Q: What surface does this nanobody cover on its target, an ArsC/Spx/MgsR family protein from Lactococcus?

The target is: MMKIFYRASCASSKKALAWFRSHDIEIEAIRIGEITHKDLIQILSLSENGVFDIVKRSNSVAADENNKHREKLNNMKFNEALVYLKGHPALLATPIILDPTKCLIGFNSEQIRQFIPIKHRKSLR

The starting nanobody is: QVQLQESGGGLVQTGGSLRLSCKASGRTSRLAVMAWSRQAPGKQREFVASIDLIFGDTYYSGSVKGRFTVSRDNAKETVYLQMNDLKPEDSAVYYCAARRIFSPNTAVETFEYWGRGTQVTVSS

Modelled complex:
């Protein structure tokens, strides 16, 4: 089953959810705070650059606490980072769109099309 | 898992109003859609109304559109069905339903969790 991890306050999350709705594509919508250890392992295994792909970018002086979290992550081993991220879901980028073979971080109107189901494509024949 | 508890059913005269409530408890954070269905004696369970828990979009069956309103209290994990201008054909057991799958599909078989139902009886 396809999953989307999202925030209600995230514009990109809303765009992705609306895209799936408008294309009649069923997806399990999971608030980012409900992400599981198993979900994180799967996301990281499908991500090209691991933790760097899935963590929000820190880009301001007002982000001093985020910088502290990122510094801790840089010094962690993989299993430690998983536990840390699960305990700090605010650090994670959203949306995260996931199925057994692929993962997309953020909304991209071209790349999201890779999640159109095979049966959906066959019904268009 | 998820438990759904309906309330607010009863006996009402034709043209009257009732407000049903459904409180969700348990692992409710993963729910994406809540809905109402109904079943009259000798009939199949039919969709009445739904609300998605992400955008608040609502859907109604043709038989109730304009008379019934589904709404949500976000703070209390409670969904309501305001039923106005009730008719004898609205008499049924009304069931609250919920699912994790986010989609506009209104088919009753798509719902994973069901309440025990509340009786609504509309007299002539």
């Amino acid at each position: 089953m396809m999953k989307i991890f999202y925030r209600a306050s995230c514009a990109s999350s809303k765009k992705a959810l609306a895209w799936f709705r408008s294309h009649d594509i069923e997806i399990e919508a999971i608030r980012i705070g409900e992400i599981t250890h198993k979900d994180l392992i799967q996301i990281l295994s499908l991500s090209e650059n691991g933790v760097f792909d899935i963590v929000k970018r820190s880009n301001s002086v007002a982000a001093d606490e985020n910088n502290k979290h990122r510094e801790k992550l840089n010094n962690m081993k993989f299993n430690e980072a998983l536990v840390y991220l699960k305990g700090h879901p605010a650090l994670l980028a959203t949306p995260i769109i996931l199925d057994p073979t692929k993962c997309l971080i953020g909304f991209n109107s071209e790349q999201i099309r890779q999640f159109i189901p095979i049966k959906h494509r066959k019904s268009l024949r | 898992q998820v438990q759904l508890q309906e309330s607010g059913g009863g006996l009402v005269q034709t043209g009257g109003s009732l407000r049903l409530s459904c409180k969700a408890s348990g692992r409710t954070s993963r729910l994406a859609v809540m809905a109402w269905s109904r079943q009259a004696p000798g009939k199949q369970r039919e969709f009445v109304a739904s609300i998605d828990l992400i955008f608040g979009d609502t859907y109604y069956s043709g038989s109730v559109k304009g008379r019934f309103t589904v709404s949500r209290d976000n703070a209390k994990e409670t969904v309501y069905l305001q039923m106005n201008d009730l008719k004898p054909e609205d008499s049924a057991v009304y069931y609250c339903a919920a699912r994790r799958i986010f989609s506009p599909n209104t088919a009753v078989e798509t719902f994973e969790y069901w309440g025990r139902g509340t009786q609504v009886t509309v007299s002539s």

A: It covers a helix face, the neighbouring strands and a connecting loop. Numbered sequentially along each chain, the target offers Lys14, Leu17, Ala18 and Arg21 to CDR2, Glu26 through Glu28 to CDR3, and the area around Glu34 to CDR1. All structures and outcomes here are predictions, with no measured affinities behind them.

Q: What happens with F55L and I101L together?

A: Binder Phe55 lies against target Lys14, Leu17, Ala18 and Arg21, and binder Ile101 against target Met1, Glu26 and Glu28. The mutant is predicted to improve binding and becomes the parent. Leu55 keeps those helix contacts except Arg21, while Leu101 keeps only Met1. Binder Arg100 also loses its salt bridge to target Glu28, so the contacts do not explain the gain, and neither substitution can take sole credit.

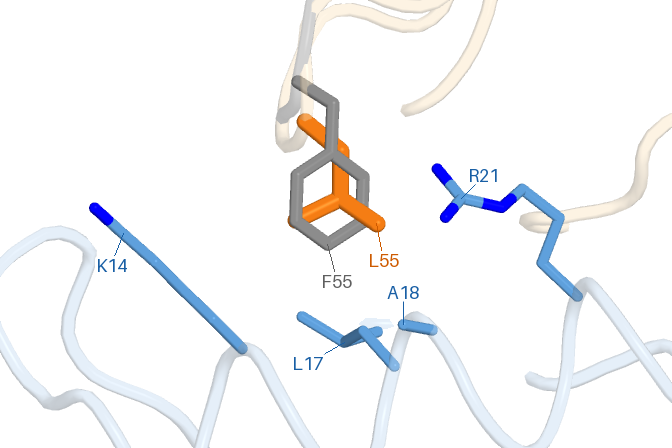
F55L is shown with the old side chain gray, the new one orange, and target Lys14, Leu17, Ala18 and Arg21 blue. The close-ups each come from a single predicted structure, whose polar contacts are dashed; the description keeps to bonds found in a majority of the models.

Q: What about S29L with L101E?

A: In the parent, Ser29 has a backbone hydrogen bond with target Arg31, and Leu101 touches target Met1. The pair greatly underperforms in silico, giving no reliable binding pose. Glutamate may be repelled by target Glu26 and Glu28, though S29L could contribute.

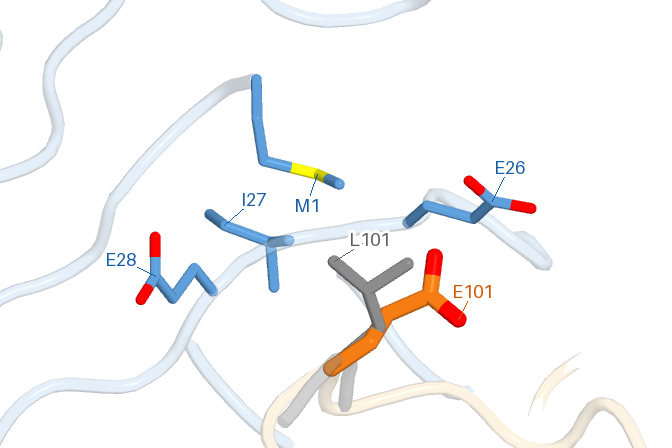
L101E is shown with target Met1, Glu26, Ile27 and Glu28.

Q: And S29D with P104Y?

A: Binder Ser29 bonds to target Arg31, while Pro104 in CDR3 rests on target Arg21. This mutant is a far poorer predicted binder. Tyr104 reaches target Arg21 and Asp24, but Asp29 sits near target Glu34. Repulsion between those acids may be responsible, as may losing proline's rigidity.

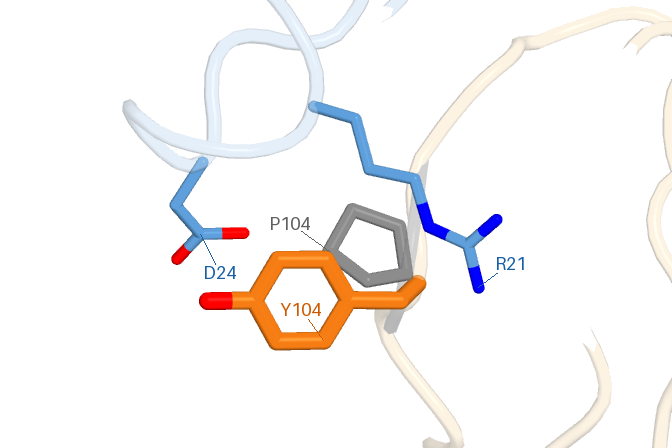
P104Y is shown with target Arg21 and Asp24.

Q: What does R30I do?

A: Arg30 in CDR1 forms a salt bridge with target Glu28 and leans on the target's Ile30. The substitution is predicted to impair binding. The new isoleucine finds no lasting partner. In this parent, the lost contacts probably outweigh gains elsewhere, including a salt bridge from binder Arg27 to target Glu34.

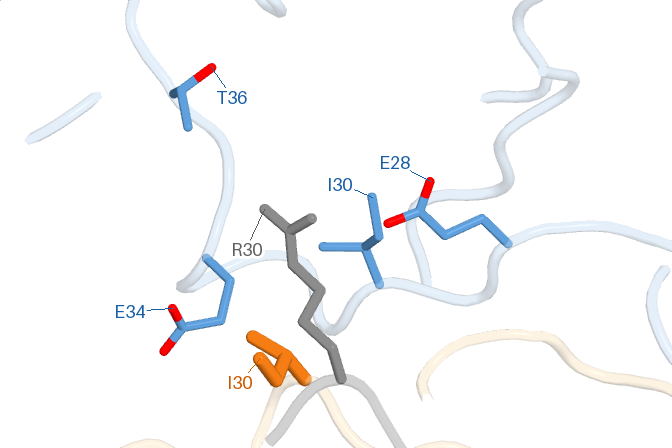
R30I is shown with target Glu28, Ile30, Glu34 and Thr36.

Q: How about R30L with D57Q?

A: Both old residues make salt bridges, Arg30 to target Glu28 and Asp57 in CDR2 to target Arg21. The mutant underperforms in silico. Leu30 touches target Glu34, and Gln57 hydrogen-bonds to target Arg21. Trading charge pairs for neutral contacts may be the cost, although other salt bridges appear.

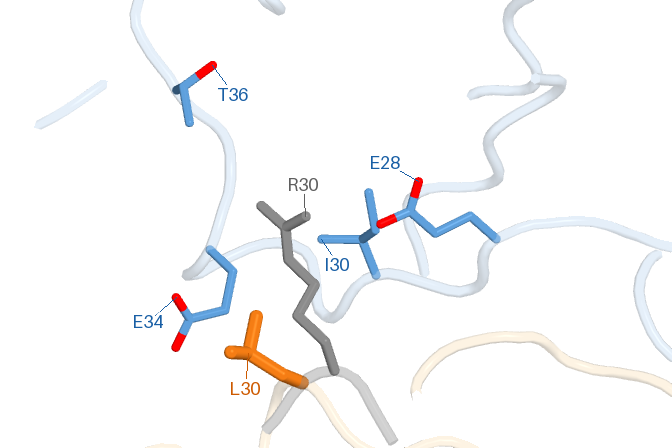
R30L is shown with target Glu28, Ile30, Glu34 and Thr36.

Q: What comes of D52P and D57N?

A: Binder Asp52 only grazes target Arg21, with which Asp57 pairs. Predicted binding is severely impaired, and no dependable pose emerges. Removing both acids probably leaves that arginine uncompensated, and proline may distort CDR2.

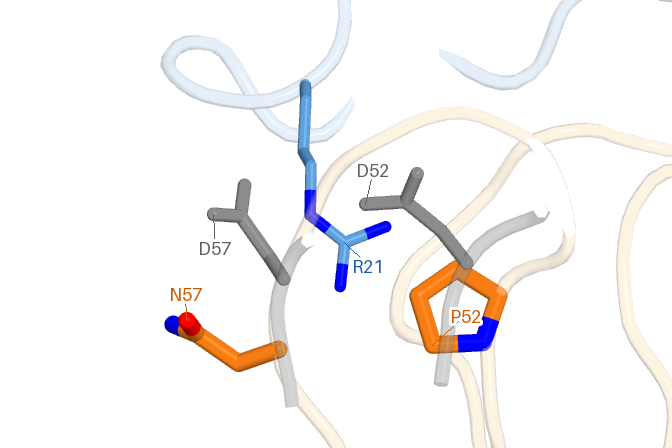
D52P and D57N are shown with target Arg21.

Q: And S29Y with R30K?

A: Binder Ser29 bonds to target Arg31, and Arg30 contacts target Glu28 and Ile30. The result is a poorer predicted binder. Tyr29 lies against target Glu34, but Lys30 makes no persistent contact, suggesting that positive charge alone does not reproduce arginine's interactions here.

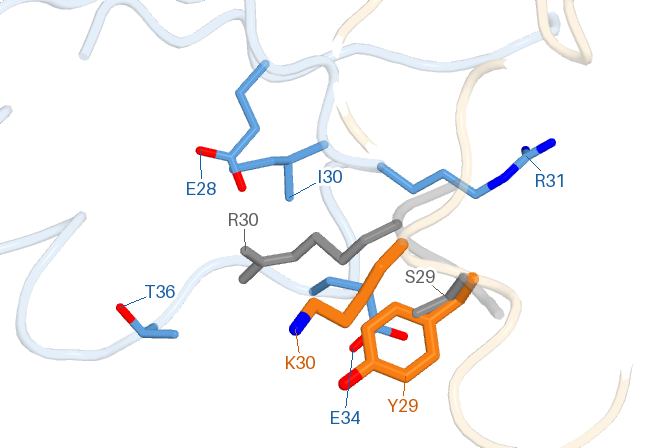
S29Y and R30K are shown with target Glu28, Ile30, Arg31, Glu34 and Thr36.

Q: What does L101H do?

A: The parent's Leu101 touches only target Met1. Histidine underperforms by a wide margin in silico. It keeps that contact and adds packing and a hydrogen bond with target Glu26, so extra contacts are no guarantee of improvement. Partly burying a polar ring may cost more than the bond repays.

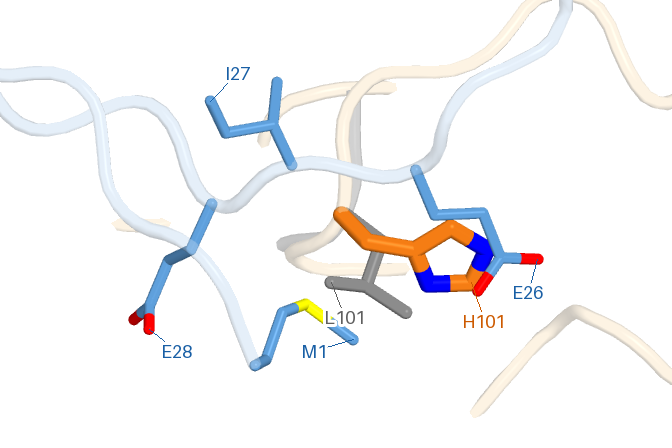
L101H is shown with target Met1, Glu26, Ile27 and Glu28.

Q: What about L31P?

A: Leu31 in CDR1 has no consistent contact with the target. The mutant outperforms in silico and becomes the parent. Pro31 has none either, so it may act by shaping the loop. Binder Arg30 leaves target Glu28 and Ile30 for a backbone hydrogen bond with Glu34. Meanwhile binder Arg100 regains its salt bridge to target Glu28, and binder Ile54 meets target Leu17.

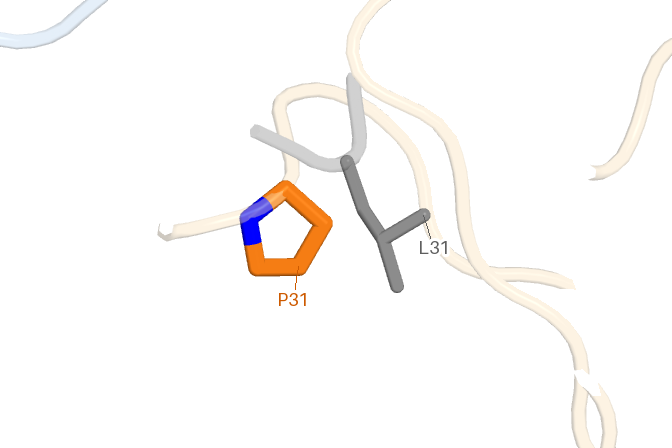
L31P is shown with no target residue near enough to draw.

Q: How do L101N and S103Y fare?

A: Binder Leu101 now lies against target Glu26 and Ile27, and Ser103 hydrogen-bonds to that same glutamate. This is a much poorer predicted binder, lacking a credible pose. Asparagine may sacrifice nonpolar packing, while tyrosine may be too large for serine's place.

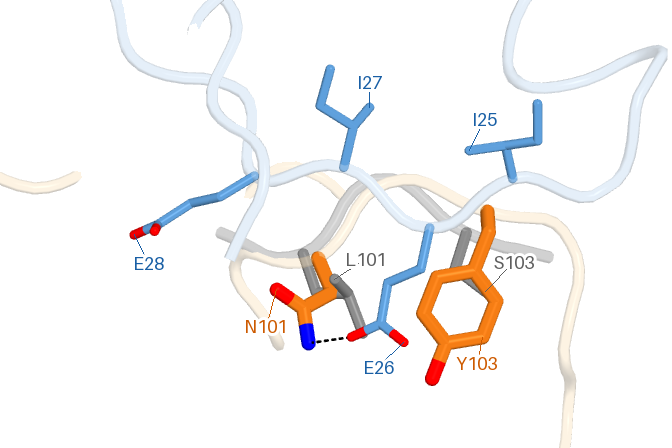
L101N and S103Y are shown with target Ile25, Glu26, Ile27 and Glu28.

Q: And L55V with S103A?

A: Binder Leu55 covers target Lys14, Leu17 and Ala18, while Ser103 bonds to target Glu26. The pair is predicted to impair binding greatly, leaving the pose uncertain. Valine is shorter and alanine lacks a hydroxyl, so either could matter.

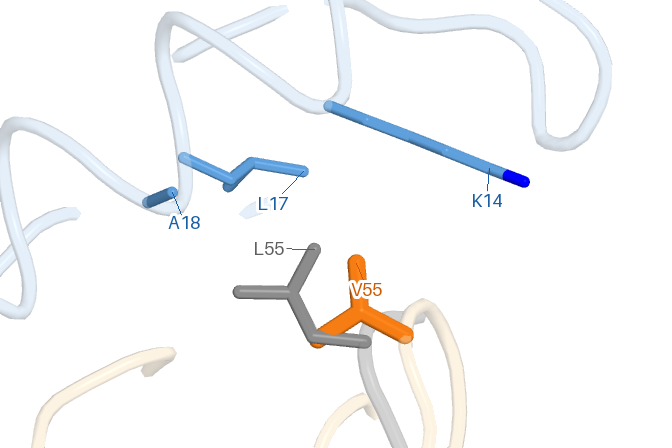
L55V is shown with target Lys14, Leu17 and Ala18.

Q: What does L55V do alone?

A: It replaces the same leucine on the target helix, and it too greatly underperforms in silico, with no reliable pose. L55V therefore suffices for a large loss. Valine branches close to the backbone and probably cannot reach the helix as leucine and phenylalanine do.

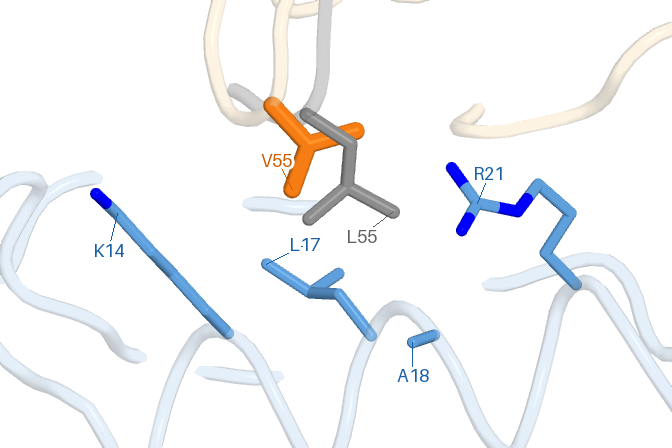
L55V is shown with target Lys14, Leu17, Ala18 and Arg21.

Q: What about R30V with N105F?

A: Binder Arg30 has its backbone bond to target Glu34 and lies against the similarly charged target Arg31. Asn105 in CDR3 just brushes target Glu26. The mutant is a far poorer predicted binder. Phe105 settles on Glu26, while Val30 scarcely reaches Glu34. Hydrogen bonds from binder Tyr59, Arg100 and Ser103 to target Arg21, Ala29 and Glu26, respectively, disappear, perhaps because the bulky ring displaces CDR3.

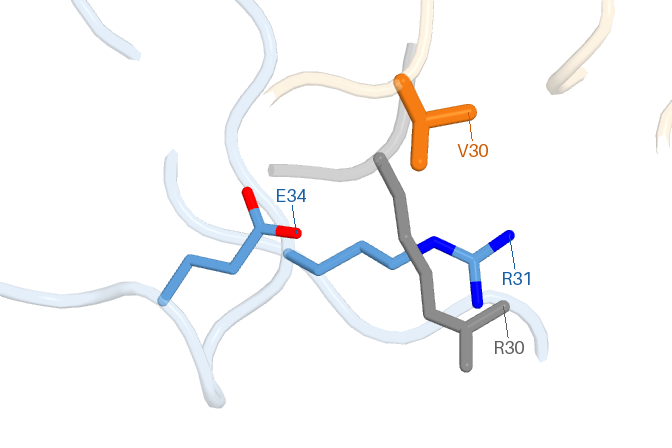
R30V is shown with target Arg31 and Glu34.

Q: And R30I with R100K?

A: Binder Arg30 contacts target Arg31 and Glu34, while Arg100 has a salt bridge to target Glu28 and a bond between its backbone and that of target Ala29. Together the substitutions are predicted to improve binding, and both are carried forward. Lys100 preserves both interactions, and binder Ile30 makes a backbone hydrogen bond with target Arg31. Unlike in the earlier R30I mutant, Arg30 has no salt bridge to lose, and removing it may relieve repulsion. The share due to R100K is unknown.

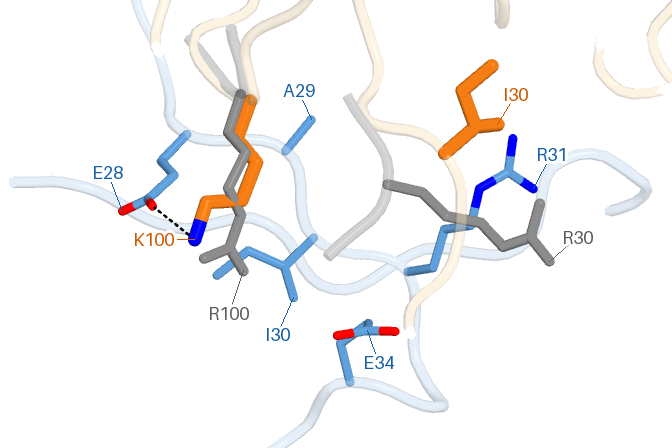
R30I and R100K are shown with target Glu28, Ala29, Ile30, Arg31 and Glu34.

Q: How about L101Y with F102A?

A: Binder Leu101 touches target Glu26. Phe102 nestles among target Leu17, Arg21 and Ile27, pairing backbones with Ile27. The mutant underperforms heavily in silico and has no trustworthy pose. Losing the phenyl ring probably removes a hydrophobic anchor, though Tyr101 may also fit poorly.

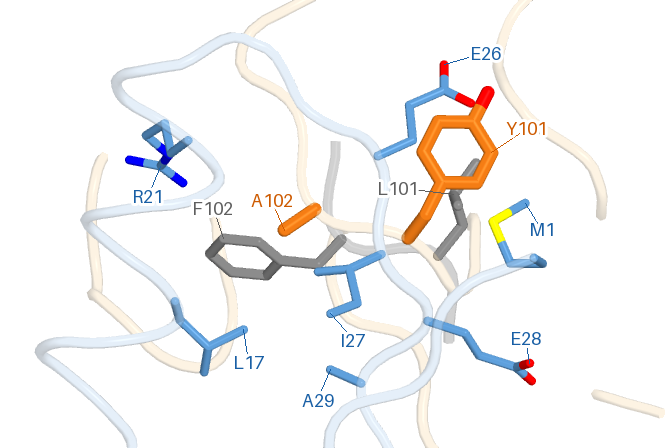
L101Y and F102A are shown with target Met1, Leu17, Arg21 and Glu26 through Ala29.

Q: Which design is best overall?

A: The one carrying R30I, L31P, F55L, R100K and I101L, a far better predicted binder than the start, with a confidently modelled interface.

Its sequence is: QVQLQESGGGLVQTGGSLRLSCKASGRTSIPAVMAWSRQAPGKQREFVASIDLILGDTYYSGSVKGRFTVSRDNAKETVYLQMNDLKPEDSAVYYCAARKLFSPNTAVETFEYWGRGTQVTVSS

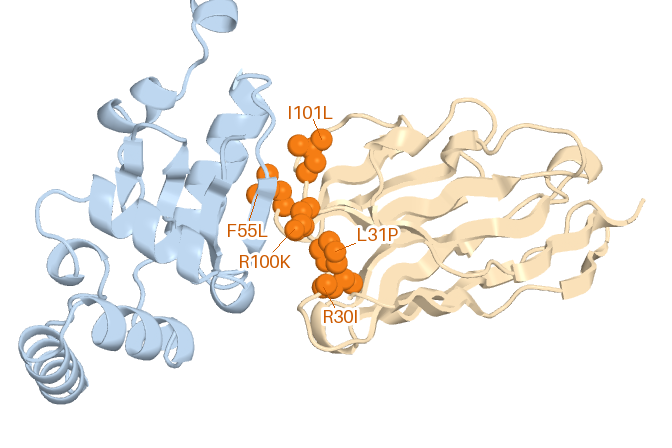
The final complex shows the target pale blue, the binder pale orange, and side chains differing from the start as orange spheres.

Q: What does this target want from a binder?

A: The predictions favor a nonpolar centre bordered by matched charges. In CDR2, Ile54 and Leu55 cover target Tyr6 and the helix face, while Asp52, Asp57 and Tyr59 engage target Arg21. In CDR3, Phe102 lies between the target's helix and Ile27, a positive residue at 100 pairs with target Glu28, and both make backbone hydrogen bonds. Leu101 and the small hydroxyl of Ser103 meet target Glu26. CDR1 does best with Pro31, and Ile30 is favored only alongside Pro31 and Lys100.

The predictions argue most directly against valine at binder position 55 and histidine at 101. Less certainly, since these come in pairs, they disfavor acids beside the target's glutamates, neutralizing Asp52 and Asp57, large aromatics at 103 to 105, and removing the ring of Phe102.